Side-chain swaps in a minibinder against Marseilleviridae DNMP kinase

A tyrosine stands out on the mostly helical site considered here on DNMP kinase from Marseilleviridae, with a lysine one turn away and several leucines and valines nearby. The binder has 63 residues and faces this site with two helices.

Target sequence: MRVAFGPFMRSGKDTACLFLQKEYGGKILSFSWLLYKACNQLQETLGIPVEKDRNLLLQVGAYAKEKDPLVFVKQVREQIELNREGNIFVSDVRRKEEADMLKTQGFILIKILRDVPREYSEMEEKASALDVWDIVLDNNGTLQDFEESLKLILSR

Starting binder: QTANGILVSIFKDARGFLEEAIRRAGPKSEEADRAYDDLLSRLDRKIAELERLVQADREAAAQ

Backbone model:
Amino acid sequence: MRVAFGPFMRSGKDTACLFLQKEYGGKILSFSWLLYKACNQLQETLGIPVEKDRNLLLQVGAYAKEKDPLVFVKQVREQIELNREGNIFVSDVRRKEEADMLKTQGFILIKILRDVPREYSEMEEKASALDVWDIVLDNNGTLQDFEESLKLILSR
Amino acid sequence: QTANGILVSIFKDARGFLEEAIRRAGPKSEEADRAYDDLLSRLDRKIAELERLVQADREAAAQ
Repeated sequence: MRVAFGPFMRSGKDTACLFLQKEYGGKILSFSWLLYKACNQLQETLGIPVEKDRNLLLQVGAYAKEKDPLVFVKQVREQIELNREGNIFVSDVRRKEEADMLKTQGFILIKILRDVPREYSEMEEKASALDVWDIVLDNNGTLQDFEESLKLILSR
Repeated sequence: QTANGILVSIFKDARGFLEEAIRRAGPKSEEADRAYDDLLSRLDRKIAELERLVQADREAAAQ
């Protein structure tokens, strides 16, 4: 089972991945994992609080992409290749190059829609408009409704 | 595994940025100079740790 979710924050993407991992076993991957790891390790090494820092994430991310524009995509691809036998769930598809790579790896891409307040994000809106989403899933019911929908789509 | 190699690159660039910022700031107090040296030493130790992990990754891939 290879399934990826995006692009909107607070849509239930992380809930979906955690539910599927609990239900079927497997590994959760994210395109942001290396960036968060780098920032957290830098904060720890410098002796400042290890916490989410939006400006640090933007600066480190931009710096890494200047060296290799596909660095975060390649990191996830390598993790997928190392885990060929198991289920893999990806929580944060937000770019065409991410979606394109996942499709070459046999992933089903699911866009989750949820009617909740969130800040406007040009990146999320552009990602939503891409012609990459295999399924559009509504998450405006109960948690149980959402879990039943996931099971039905991915059924065994 | 490229993840550890990417981390090495990020930390080396951070070290270079910090070292250059210290040099541009000019004369500082003895306390400030000691604090800056400590930060550079912490970065150097972390870079060495990550480079060992990169080498371990290379050895594992060679098997």

Structures and outcomes alike are computed rather than measured, with each effect coming from a comparison of predicted interfaces. Every swap is made in the binder, and each candidate is compared with the parent, meaning the best design so far.

The first candidate is I6W+L50Y. On helix 1, I6 rests against target L34 and V71, while L50 on helix 2 only grazes target Q41. The predicted interaction loses a great deal of strength, and no reliable pose emerges. Tryptophan may be too bulky here, though the two swaps cannot be separated.

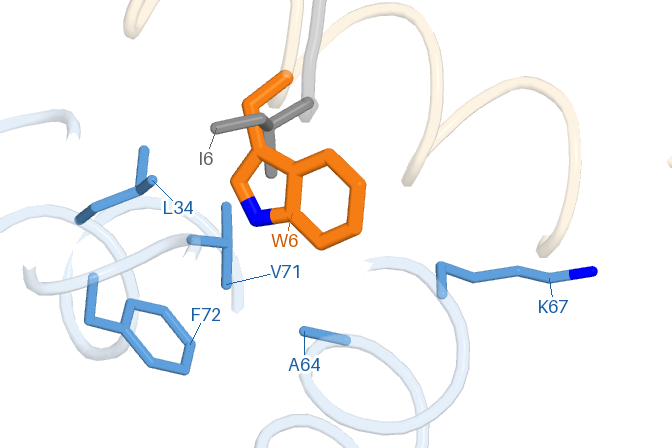
I6W, with the old side chain in gray, the new one in orange and target residues, including L34 and V71, in blue. Each close-up shows one of several predicted models, with close polar atoms joined by dashes; only those that persist from model to model count as bonds in the text.

L50Q alone changes that leucine at the fringe of target Q41. This binder is predicted to bind more weakly than the parent, and its placement is uncertain. So faint a contact hardly explains the loss; perhaps the leucine helps hold the binder's own helices together.

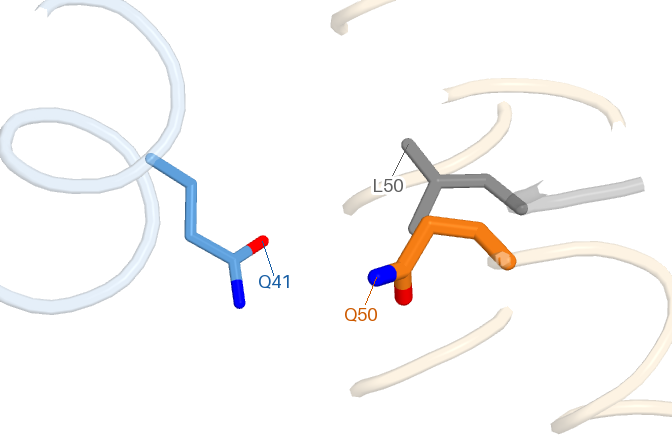
L50Q beside target Q41.

F11R+R42K replaces a phenylalanine lying across target Q41, L42 and T45, plus an arginine that meets T45. Modelled binding worsens sharply, with no dependable pose. Putting a charge where an aromatic ring was packed is the likelier cause, but neither swap is tested alone.

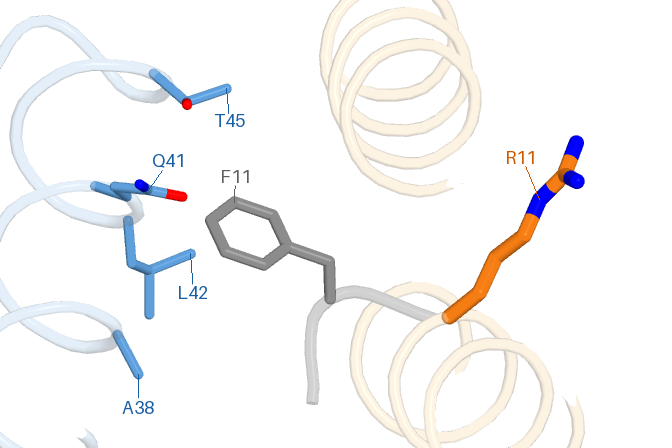
F11R laid onto the parent's pose, near target Q41, L42 and T45.

L39M alters a helix 2 leucine that sits against target L46. Given this swap, the binder is predicted to bind worse. Its position is unresolved, but branched leucine may fit that neighbour better than the more flexible methionine.

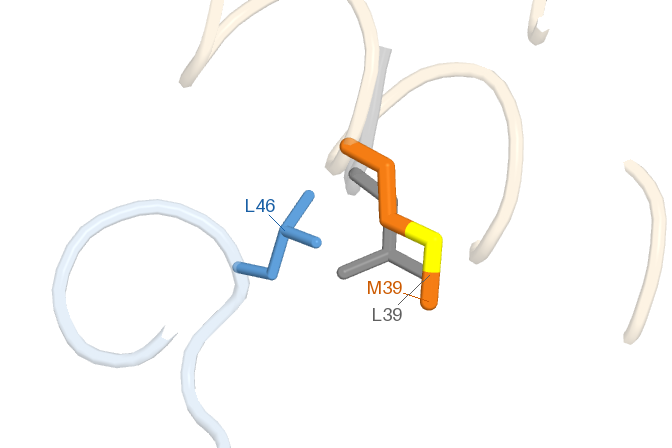
L39M beside target L46.

In L7K+I10L, the old L7 nestles among target L34, K37 and A38, and I10 brushes target A38, V60 and A64. With both in place, predicted binding is much weaker and no clear pose forms. Lysine plausibly costs hydrophobic packing and brings a like charge near target K37, although I10L may contribute.

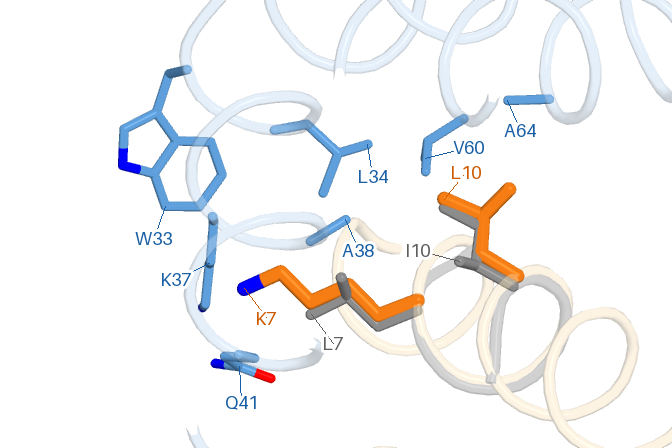
L7K+I10L laid onto the parent's pose, near target L34, K37, A38 and V60.

T2I+F11L changes a loop threonine touching target E78 and the ring spanning target Q41, L42 and T45. The computed interaction loses much of its strength and lacks a trustworthy pose. Leucine may be too small to stand in for the ring, or the loop may prefer a polar residue.

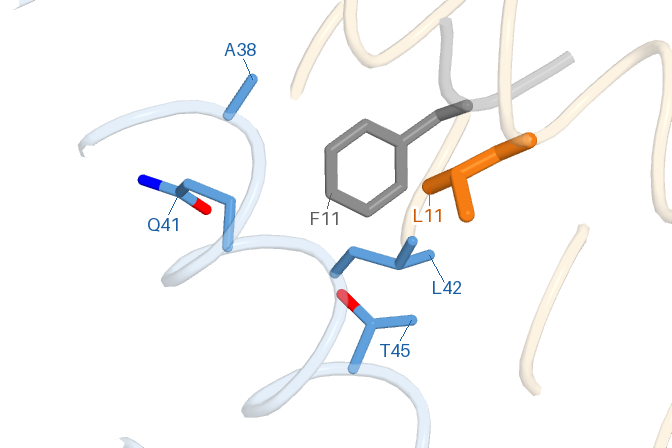
F11L among target A38, Q41, L42 and T45.

D13L replaces an aspartate that leans on target Y63 and forms a salt bridge with target K67. This binder is expected to bind more strongly and becomes the parent. L13 keeps the tyrosine contact and gives up the bridge, suggesting that nonpolar surface against the ring is worth more at this position than the charge pair.

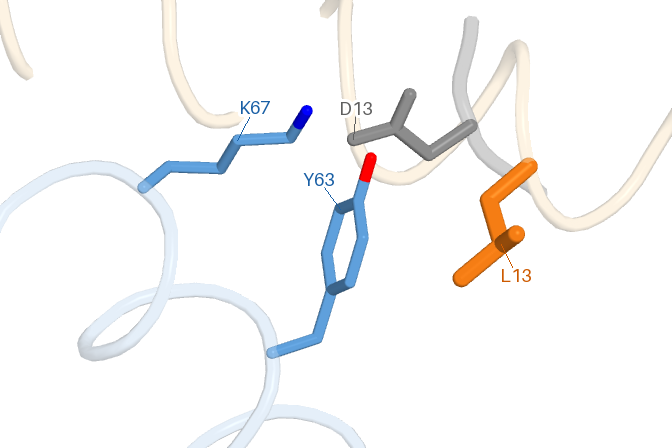
D13L beside target Y63 and K67.

I10E alters an isoleucine that, in the new parent, contacts target V60 and Y63. Predicted binding worsens greatly, leaving no settled pose. A carboxylate probably pays heavily for shedding water in such nonpolar surroundings.

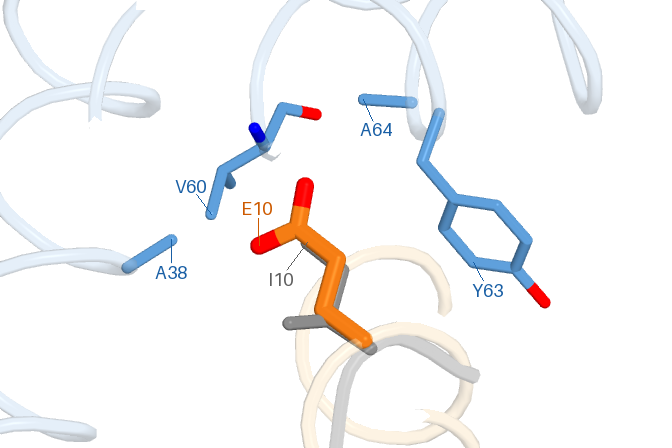
I10E laid onto the parent's pose, near target A38, V60, Y63 and A64.

S9V+L39H changes a serine next to target Y63 and the leucine on target L46. With this pair, the binder is expected to bind far worse. Both new residues keep those partners, yet binder A3, I10 and K46 lose touch with target L34, Y63 and Q41, respectively. The more polar histidine, or valine's branching within a helix, may shift how the binder sits.

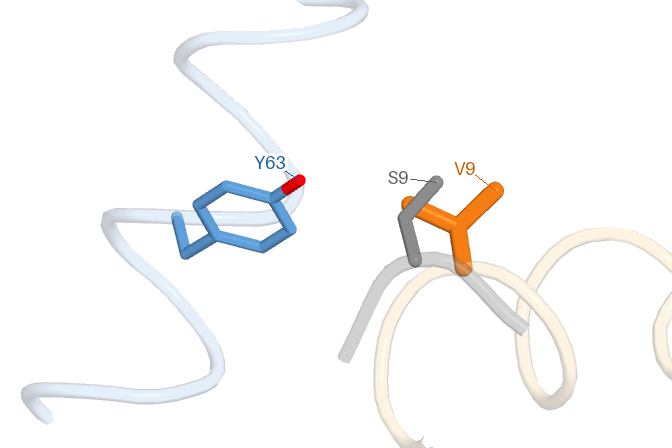
S9V beside target Y63.

L50I returns to the leucine that skims target Q41. With it in place, modelled binding is about the same, so the parent stays. I50 makes no persistent target contact. That isoleucine is tolerated where glutamine is not fits a hydrophobic role within the binder itself.

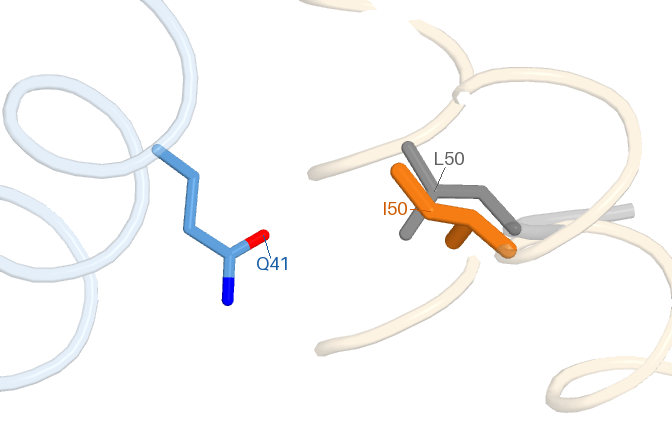
L50I beside target Q41.

S9M+K46Y replaces the serine by target Y63 and a lysine lying along target Q41 and T45. The predicted interaction is much weaker than the parent's. Without a reliable pose the cause is unclear, though either larger side chain could crowd the interface.

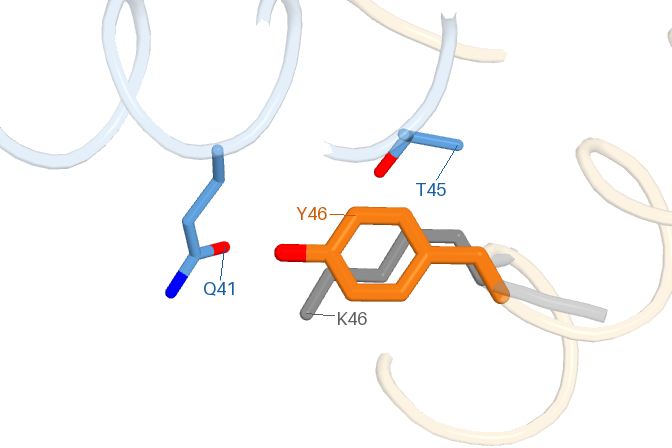
K46Y laid onto the parent's pose, near target Q41 and T45.

L7G+L43V shortens two leucines, L7 against target L34 and A38, and L43 against target L46. This candidate is computed to bind far more weakly and cannot be placed with confidence. Both swaps remove nonpolar surface, and glycine may also loosen helix 1.

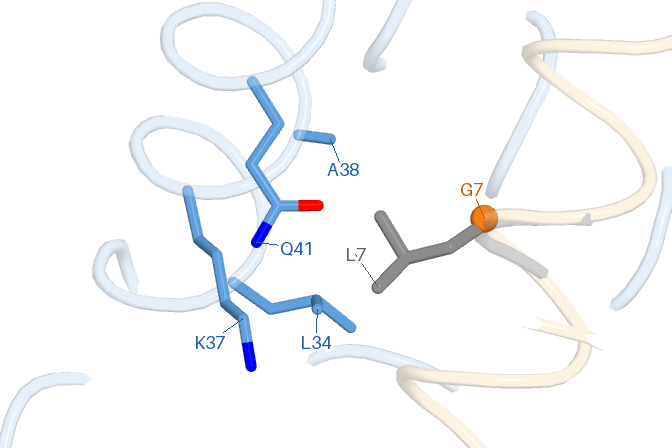
L7G laid onto the parent's pose, near target L34, K37 and A38.

S9T+R42L involves the serine beside target Y63 and the arginine on target T45. Predicted binding falls steeply, and no convincing pose appears. The contacts do not say why: threonine's branching and the loss of arginine's reach or charge are both possibilities.

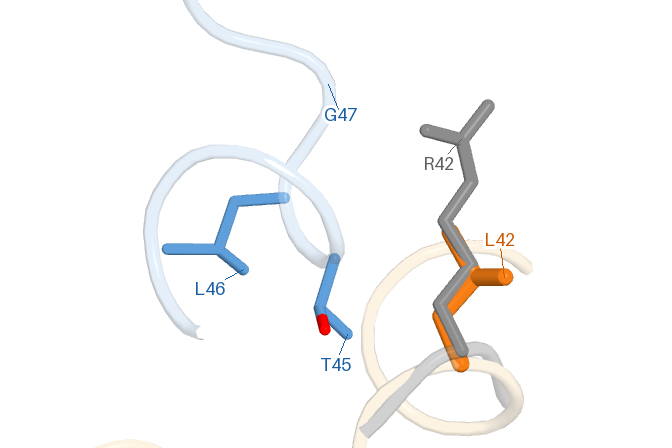
R42L laid onto the parent's pose, near target T45, L46 and G47.

S9D+F17R changes that serine by target Y63 along with a phenylalanine that has no steady target partner. Given these swaps, the binder is predicted to bind far better, and both carry forward. D9 forms a salt bridge with target K67, and R17 lies against target Y63. Binder I10 trades target Y63 for A64, while binder A14 reaches target L42. Pairing the lysine again while position 13 stays nonpolar is an appealing explanation, but neither swap can take sole credit.

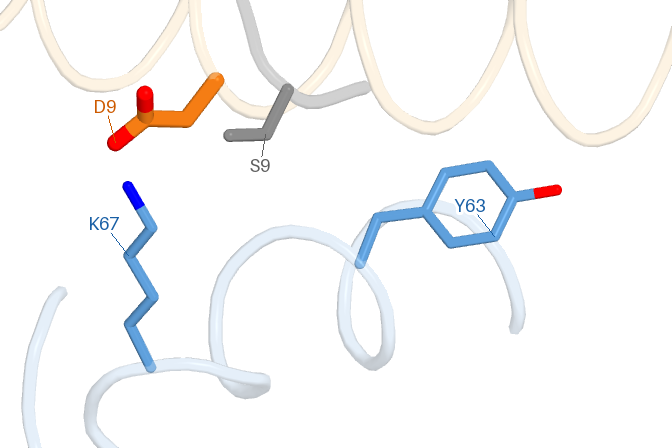
S9D beside target Y63 and K67.

In I6V+L13W, the parent's I6 touches target L34, V71 and Q75, and its L13 touches target Y63 and E66. With the pair in place, predicted binding is stronger, making this the parent. V6 retains target L34 and V71, while W13 spreads over target Q59, V60 and Y63. Binder R17 leaves the tyrosine to hydrogen bond with target Q59, and I10 loses target A64. The broad indole probably covers this helix face better, though the smaller valine may also help.

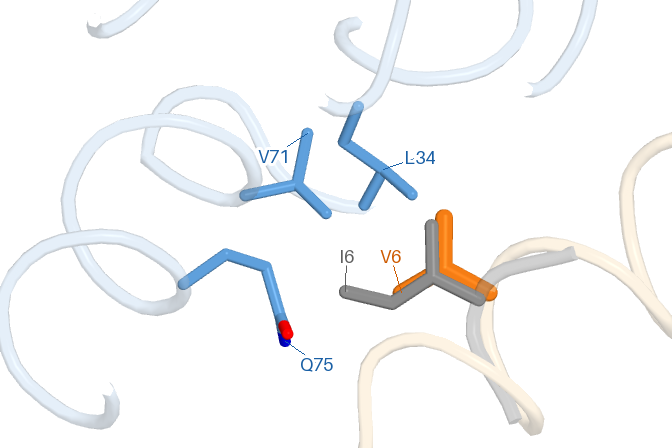
I6V among target L34, V71 and Q75.

A3G+R42E changes the arginine on target T45 and an alanine that contacts target W33 and L34, with a backbone hydrogen bond to target Q75. The modelled interaction loses strength against the parent. G3 keeps only the backbone bond, and E42 scarcely reaches the threonine, so thinner packing at either spot could be responsible.

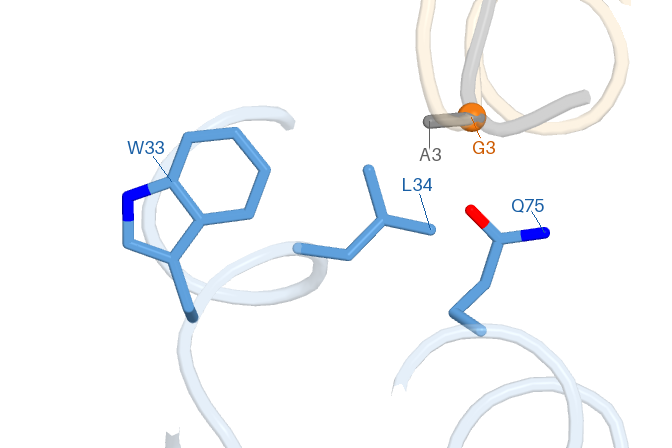
A3G near target W33, L34 and Q75.

V6T+R17Q replaces the valine on target L34 and V71 and the arginine bonded to target Q59. This binder is predicted to bind about as strongly as the parent, which is retained. T6, shaped much like valine, keeps the same partners, while Q17 has no lasting contact. The arginine's hydrogen bond therefore looks dispensable, unless the two swaps offset each other.

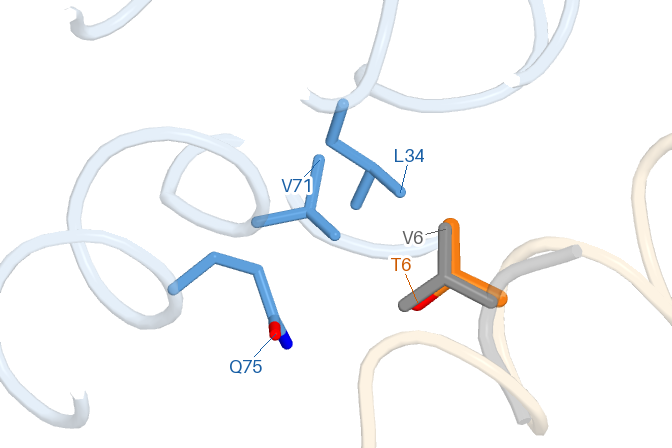
V6T among target L34, V71 and Q75.

The best design overall is I6V+S9D+D13W+F17R relative to the start. It is predicted to bind far better than the starting binder, with a confidently modelled interface.

Final binder: QTANGVLVDIFKWARGRLEEAIRRAGPKSEEADRAYDDLLSRLDRKIAELERLVQADREAAAQ

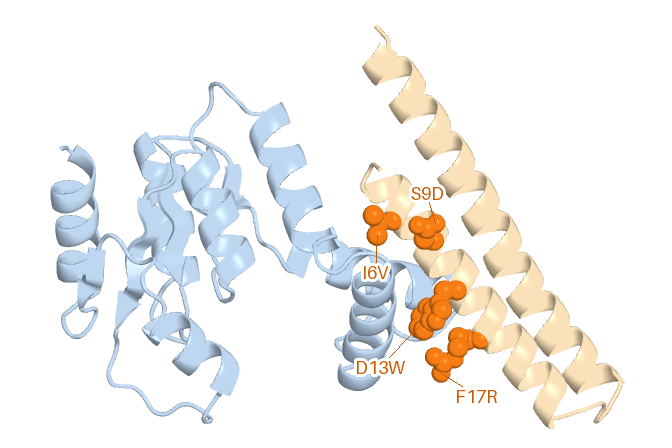
The final complex, with the target in pale blue, the binder in pale orange and side chains that differ from the start as orange spheres.

The predictions favor a hydrophobic face on binder helix 1: alanine at 3 by target W33, a compact branched residue at 6 on target L34 and V71, leucine at 7 and isoleucine at 10 around target A38, and phenylalanine at 11 over target L42. They also favor a large nonpolar side chain at 13 against target Y63, with aspartate at 9 to pair with target K67. Position 17 appears to accept arginine or glutamine. On helix 2, they support keeping leucines at 39 and 43 against target L46, arginine at 42 on target T45, and an aliphatic residue at 50.

The clearest thing to avoid is a negative charge at binder position 10, followed by methionine at 39 or glutamine at 50. On the less certain evidence of paired swaps, the predictions also disfavor charged or smaller residues at 7 and 11, and a bulky ring at 6.